The binder covered a helical surface of a DUF5615 domain-containing protein, where alanine, leucine and valine side chains lay among charged aspartate, glutamate and arginine residues.

Target sequence: MRDPFLIDECLSPDLVALAHARGYDASHVVFRGLTGTADRDLLPIIRHEGFVFVTNNAKDFLKLYARENIHAGLVIIVPGGIPAEVQVRLFAAVLDEVEAMADLVNRIVEVFSDGSVEIRDWPME

Starting binder, a 115-residue nanobody: QLQLVESGGGLVQAGGSMRLSCAASRNIVFYFMGWHRQAPGKQRELVAKILFAIITYADSVKGRFTISRDNTKNTVYLQMNSLKVEDTAVYYCAAETVSTGELYWGQGTQVTVSS

A model of the two together, with the target as the first chain:
């Protein structure tokens, strides 16, 4: 998989460093000058740039992505309020699972507090 | 196989400073690199660890010790200032695999702080 990642505002910029170390392009909402942008207003930017978006806000983004015909993929770090170290460990587990895949088109990837990773189609029919 | 070699330990007076180095045999970018210590009769404890901008210190060393790394030299450092007798221990370099938590250890270097 070679699509770039965009890391949500509330997640650590260290996730960008991890993605770069693993050979991916990546950026962060703050680095892109998008601090405080409403979730629905991020979606056109994500779509235009072909980003795989990384967030811990499952409810809002699952709703938004349910209305997409095609998207490059959505990664959800399921536990909230976790330290940067834990975020990096969980995102590393995601990267281990997805690196052999061609793309994440119309899929979501969820990583849980125990490090388990689930990949499923989204939106559902 | 990852190998870790510590250097810089020895004898120092209380209030003094010492710098430990740990050379790794391969690229350390993907590891939490760190220092642990074990005093006689005690359990091994984390002193400091570093990955990217994420740095953790034991409460007992905050403000006195500084961890740093040079990825181009595959080396991690521990600068120890304002040393106390209770800092006397064998100091071990450690590498922790980010995704699995697997640990690799150096042989250790003795630090002795005299009053």
């Amino acid at each position: 998989m070679r699509d770039p990642f965009l890391i949500d505002e509330c997640l650590s910029p260290d996730l960008v460093a991890l993605a770069h170390a693993r050979g991916y392009d990546a950026s962060h909402v703050v680095f892109r000058g998008l601090t405080g942008t409403a979730d629905r207003d991020l979606l056109p930017i994500i779509r235009h740039e072909g980003f795989v978006f990384v967030t811990n806000n499952a409810k809002d983004f699952l709703k938004l992505y349910a209305r997409e015909n095609i998207h490059a993929g959505l990664v959800i770090i399921v536990p909230g309020g976790i330290p940067a170290e834990v975020q990096v460990r969980l995102f590393a587990a995601v990267l281990d699972e997805v690196e052999a895949m061609a793309d994440l088109v119309n899929r979501i990837v969820e990583v849980f507090s125990d490090g388990s990773v689930e990949i499923r189609d989204w939106p559902m029919e | 196989q990852l190998q870790l070699v510590e250097s810089g330990g020895g004898l120092v007076q209380a209030g003094g400073s010492m710098r430990l180095s740990c050379a790794a045999s391969r690229n350390i970018v993907f590891y939490f690199m760190g220092w642990h210590r074990q005093a006689p009769g005690k359990q091994r404890e984390l002193v400091a660890k570093i990955l990217f901008a994420i740095i953790t210190y034991a409460d007992s060393v905050k403000g006195r010790f500084t961890i740093s790394r040079d990825n181009t030299k595959n080396t991690v450092y521990l600068q120890m200032n304002s040393l106390k007798v209770e800092d006397t221990a064998v100091y071990y370099c450690a590498a922790e695999t980010v995704s699995t938590g697997e640990l690799y250890w150096g042989q250790g270097t003795q630090v002795t702080v005299s009053s």

All structures and effects on binding were computed, and are presumably reasonable estimates rather than measurements. Numbering is sequential along each chain and follows no antibody scheme.

At the start, the nanobody's three binding loops all met the target. In CDR1, F30 lay against target A21 and R22, and F32 against target E85 and R89. In CDR2, K49 paired with target E85, while F52, A53 and I54 covered the area around target D14, L18 and V88. In CDR3, E96 and V98 engaged target R89, and S99 reached target A92 and D96. Each candidate was made from the best design so far, and its mutations were kept only if it ranked higher.

## Candidate 1: F52H and E96Q

Together, F52H and E96Q were predicted to be unfavorable for binding. Binder F52 had covered target A17, L18 and A21, and binder E96 had formed a salt bridge with target R89. The variant could not be placed reliably. A more polar ring, the lost charge or both may have been responsible.

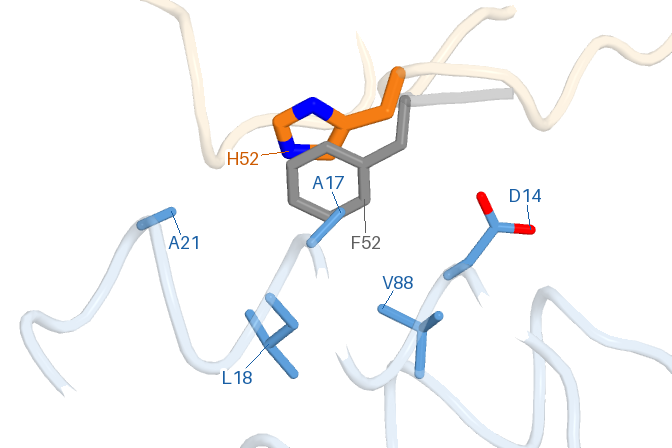
F52H overlaid on the earlier pose near target A17, L18 and A21, with the old side chain gray, the new one orange and target residues blue. Dashes in these pictures mark polar contacts in a single prediction; the text follows the consensus of the predictions, so the two can differ.

## Candidate 2: F32H

With F32H, the target was expected to be held more weakly. The phenylalanine had rested against target E85 and R89, and the variant's position was uncertain. The smaller, more polar histidine probably covered the carbon stems of these charged residues less well.

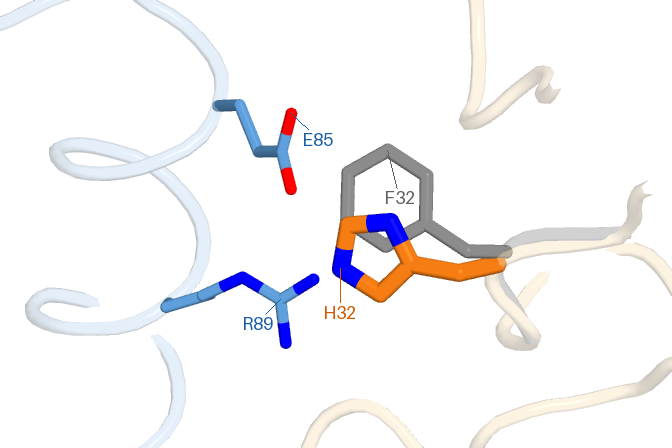
F32H overlaid on the earlier pose, beside target E85 and R89.

## Candidate 3: F32W and S99I

Introduced together, F32W and S99I were a setback for predicted binding. No dependable complex emerged. Isoleucine could not reproduce the serine side chain's hydrogen bond to target D96, and tryptophan may have been too bulky beside target E85 and R89, but the two effects were not separated.

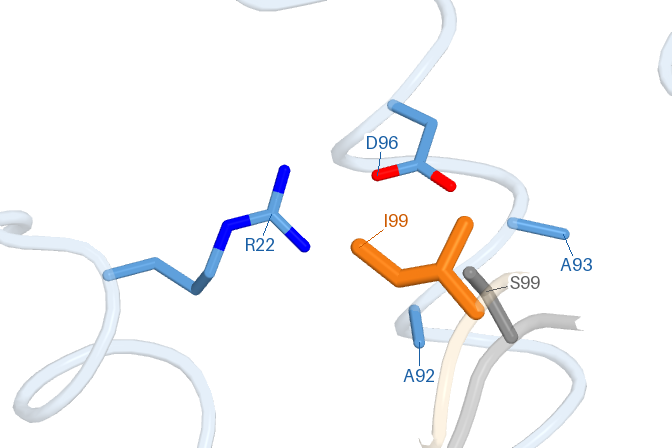
S99I overlaid on the earlier pose, near target A92, A93 and D96.

## Candidate 4: F52T and S99Y

The variant with F52T and S99Y performed worse in the predictions than the best design so far. Its binding geometry was unresolved. Threonine offered much less surface to target A17, L18 and A21, while tyrosine may not have fitted where serine bonded to target D96.

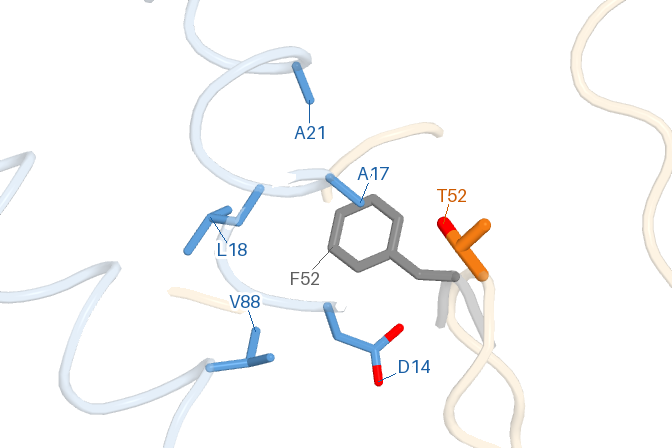
F52T overlaid on the earlier pose, near target A17, L18 and A21.

## Candidate 5: L51N

L51N was predicted to be detrimental to binding. The leucine had only grazed target V88, so direct contact did not explain why the variant lacked a reliable placement. A nonpolar residue here may help to support CDR2.

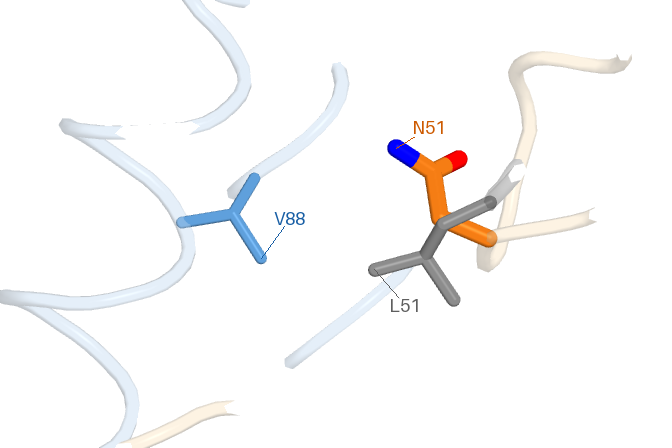
L51N beside target V88.

## Candidate 6: F30V

The computed effect of F30V was favorable, and the mutation was carried forward. Valine kept the contacts with target A21 and R22, while binder V29 gained contact with target A21, and binder S99 with target A93. Removing the large ring may have let the loops settle closer.

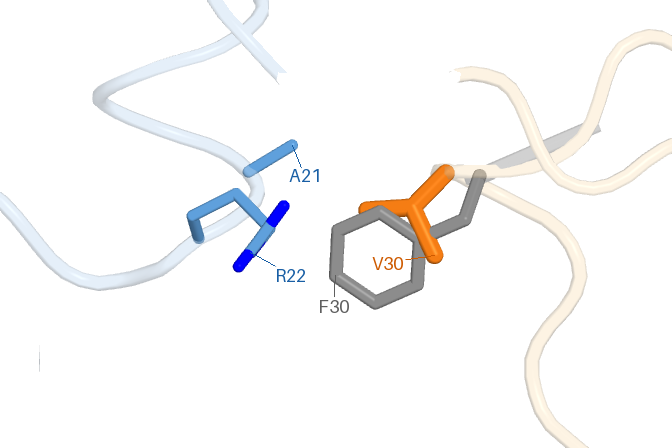
F30V beside target A21 and R22.

## Candidate 7: A53R and T97K

With A53R and T97K, the target was expected to be held about equally tightly, and neither was kept. Arginine, like alanine in the best design so far, only brushed target D14, and lysine lost threonine's marginal contact with target R89. The backbone hydrogen bond between binder V98 and target R89 also disappeared, as did binder S99's contact with target A93. The contacts did not explain why these losses cost so little.

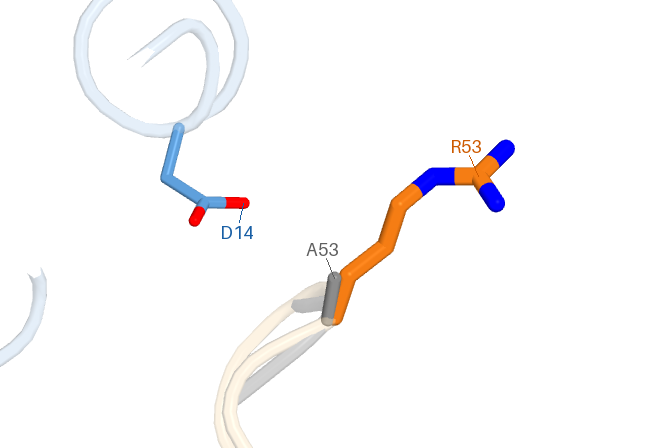
A53R beside target D14.

## Candidate 8: F52Y and S99Y

F52Y with S99Y was a large setback for modelled binding. The complex could not be predicted with confidence. One tyrosine added a hydroxyl to the ring facing nonpolar target A17, L18 and A21. The other added bulk near target A92, A93 and D96, and either could have disturbed the fit.

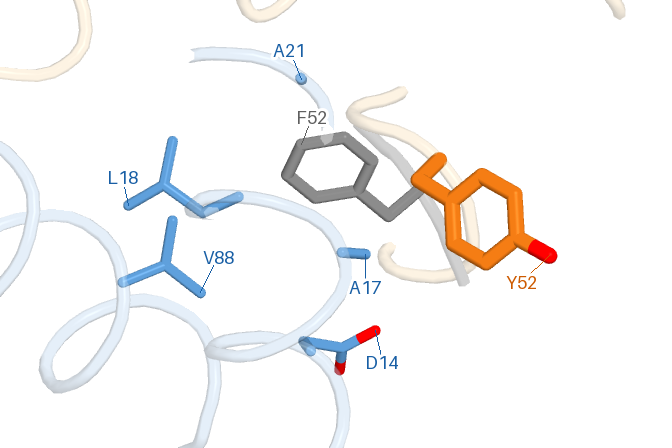
F52Y overlaid on the earlier pose, near target A17, L18 and A21.

## Candidate 9: V29K and A53S

The variant with V29K and A53S was predicted to perform far better than the best design so far, and replaced it. Serine hydrogen-bonded to target D14 through both backbone and side chain, where alanine had made little contact, and binder F52 now reached that aspartate too. Lysine retained valine's contact with target A21. A short hydroxyl side chain suits a nearby carboxylate and offered a plausible explanation, although this candidate did not isolate it.

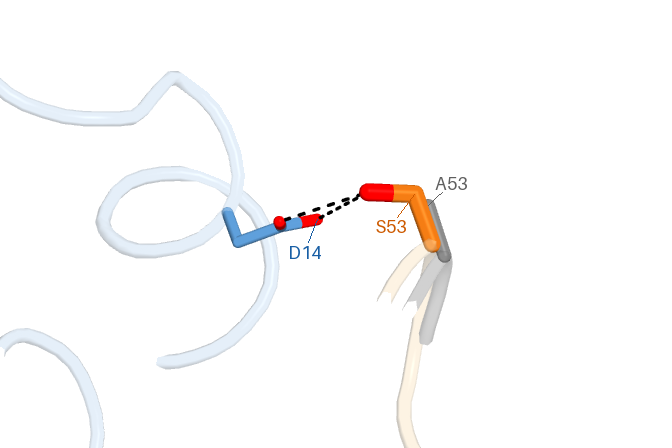
A53S beside target D14.

## Candidate 10: F32H and F52N

The pairing of F32H and F52N was computed to be strongly unfavorable. It removed the phenyl rings from target E85 and R89 and from target D14, A17, L18 and A21, and no trustworthy arrangement was found. The smaller polar replacements presumably buried too little surface.

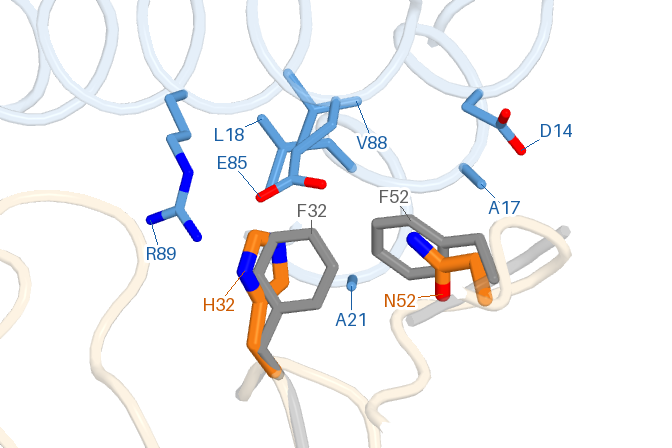
F52N and F32H overlaid on the earlier pose, near target L18, A21, E85 and R89.

## Candidate 11: F32H

With F32H alone on the updated design, the predicted hold on the target was weaker. Histidine touched and hydrogen-bonded to target E85 but lost the contact with target R89, whose salt bridge to binder E96 also disappeared. Contact with target V88 shifted from binder I54 to L51 and F52. Neither the new bond nor the separation of binder K49 from the like-charged target R89 appeared to compensate.

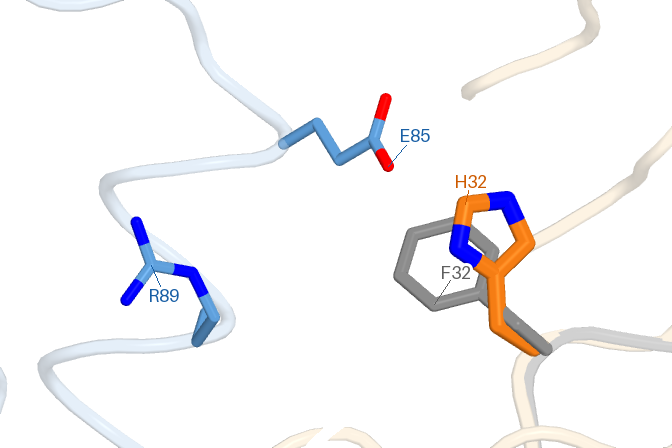
F32H beside target E85 and R89.

## Candidate 12: F52M and S99I

Introduced together, F52M and S99I set predicted binding back sharply. The variant's contacts could not be assigned reliably. Flexible methionine may have been a poor substitute for a flat ring over target A17, L18 and A21, and isoleucine had no hydroxyl for target D96.

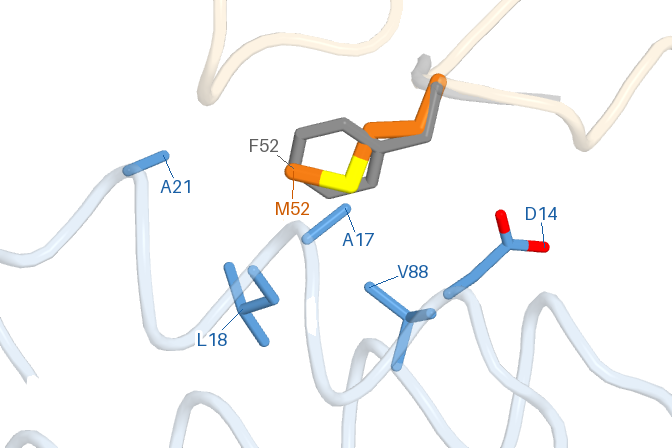
F52M near target A17, L18 and A21.

## Candidate 13: V30D and I54L

The variant with V30D and I54L outperformed the best design so far in the predictions, and both mutations were kept. Valine had by then rested only against target A21, whereas aspartate formed a salt bridge with target R22. Leucine retained isoleucine's contacts with target D14, A84, E85 and V88, making the new charge pair the likelier source of the gain.

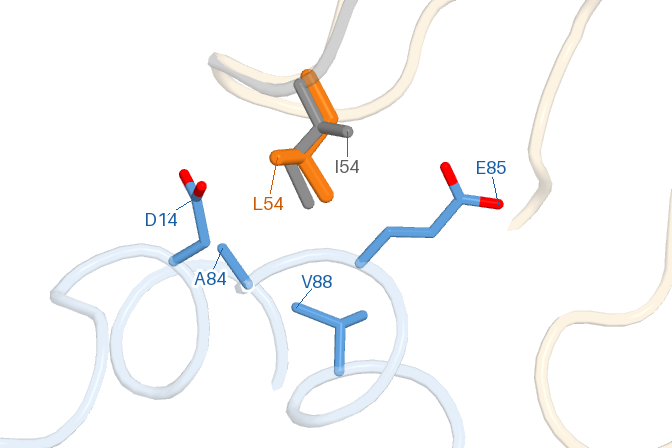
I54L among target D14, A84, E85 and V88.

## Candidate 14: L51V and F52L

L51V with F52L was predicted to be highly detrimental. Both residues stayed nonpolar, yet no convincing complex resulted. Binder L51 had scarcely reached target V88, so losing the ring over target A17, L18 and A21 may have mattered more, though a change in loop shape was also possible.

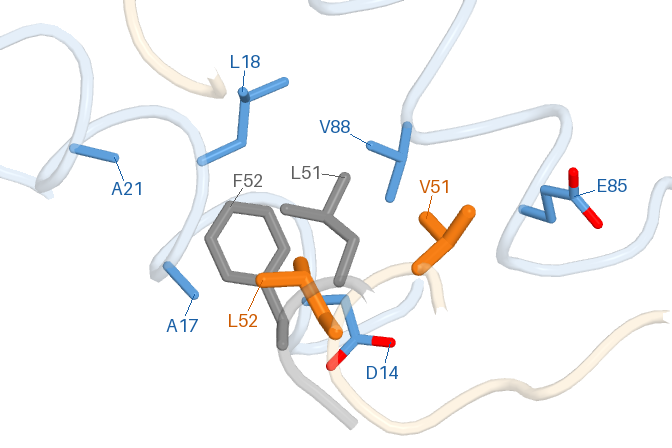
F52L and L51V near target A17, L18, A21 and V88.

## Candidate 15: K29L and K49T

The modelled effect of K29L with K49T was very unfavorable. Binder position 29 only skimmed target A21 before and after. Threonine lost lysine's salt bridge to target E85, and binder L54 lost contact with target V88. That bridge probably outweighed any repulsion between binder K49 and target R89.

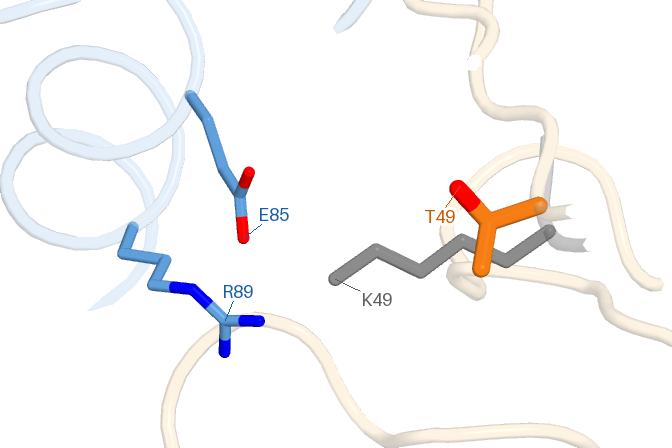
K49T beside target E85 and R89.

## Candidate 16: F52S and V98W

With F52S and V98W, the target was expected to be held far more weakly. The binding mode was uncertain. Serine could hardly cover the patch around target L18. Tryptophan may have crowded the site where valine had nestled against target V88, R89 and A92, with a backbone hydrogen bond to that arginine.

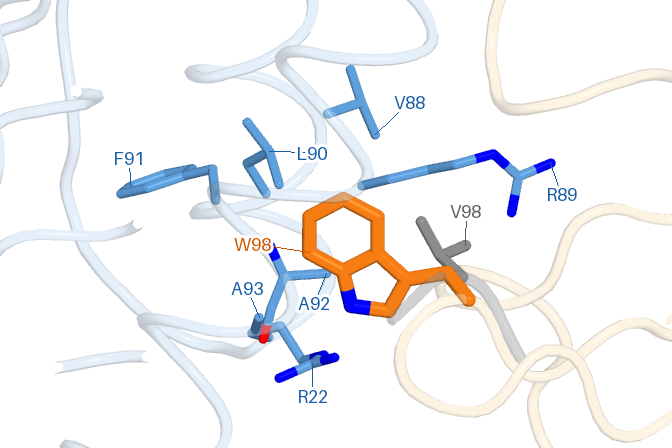
V98W overlaid on the earlier pose, near target V88, R89 and A92.

## Candidate 17: K29F and S53M

K29F with S53M was a major setback for computed binding. Phenylalanine, like lysine, made only slight contact with target A21. Methionine lost serine's backbone and side-chain hydrogen bonds to target D14, a likely cause, although removing the lysine's charge may have contributed.

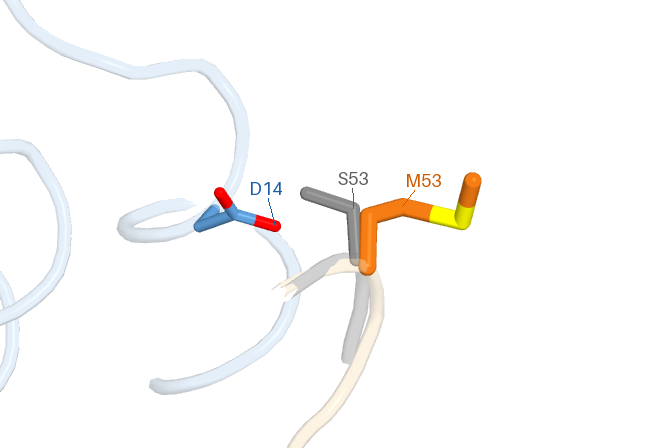
S53M beside target D14.

## Candidate 18: L54I

The L54I variant was predicted to perform on par with the best design so far, and leucine stayed. Both isomers contacted target D14, A84, E85 and V88. This reversal indicated that V30D accounted for the gain in candidate 13.

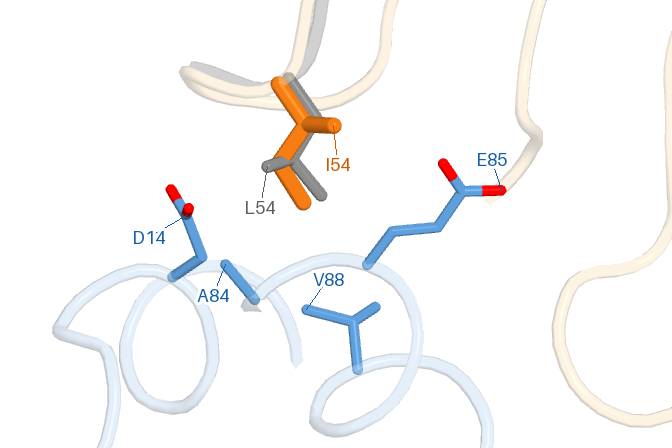
L54I among target D14, A84, E85 and V88.

## Candidate 19: S53K

Applied alone, S53K was predicted to be detrimental. Lysine lost the hydrogen bonds to target D14 and, despite its opposite charge, hardly touched it. A short, well-placed hydrogen-bond donor appeared to matter more here than positive charge.

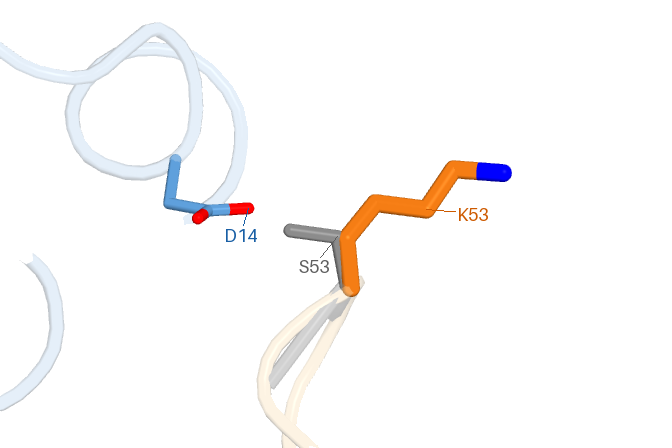
S53K beside target D14.

## The resulting design and the target's preferences

Candidate 13 was the best design overall, with far better predicted binding than the start and a confidently modelled interface. It differed from the start by V29K, F30D, A53S and I54L.

Final sequence: QLQLVESGGGLVQAGGSMRLSCAASRNIKDYFMGWHRQAPGKQRELVAKILFSLITYADSVKGRFTISRDNTKNTVYLQMNSLKVEDTAVYYCAAETVSTGELYWGQGTQVTVSS

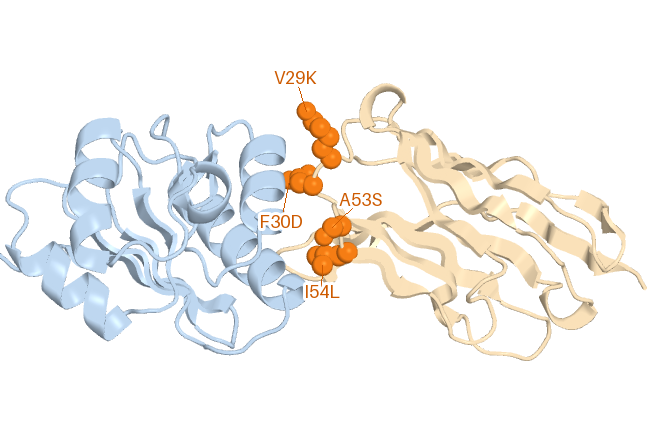
The final complex, with the target pale blue, the binder pale orange and side chains that differ from the start as orange spheres.

The predictions favored a binder with a nonpolar center: F52 over target A17, L18 and A21, F32 against target E85 and R89, a compact V98 near target V88 and A92, and either leucine or isoleucine at position 54. Around it they favored matched polar partners: binder D30 for target R22, binder K49 for target E85, binder E96 for target R89, and serines at binder positions 53 and 99 for target D14 and D96.

The predictions argued against histidine at binder position 32, asparagine at 51 and long side chains in place of S53. Every replacement of binder K49, F52, E96, V98 or S99 also ranked lower, but each came with a second mutation, so the individual importance of these positions remained an inference.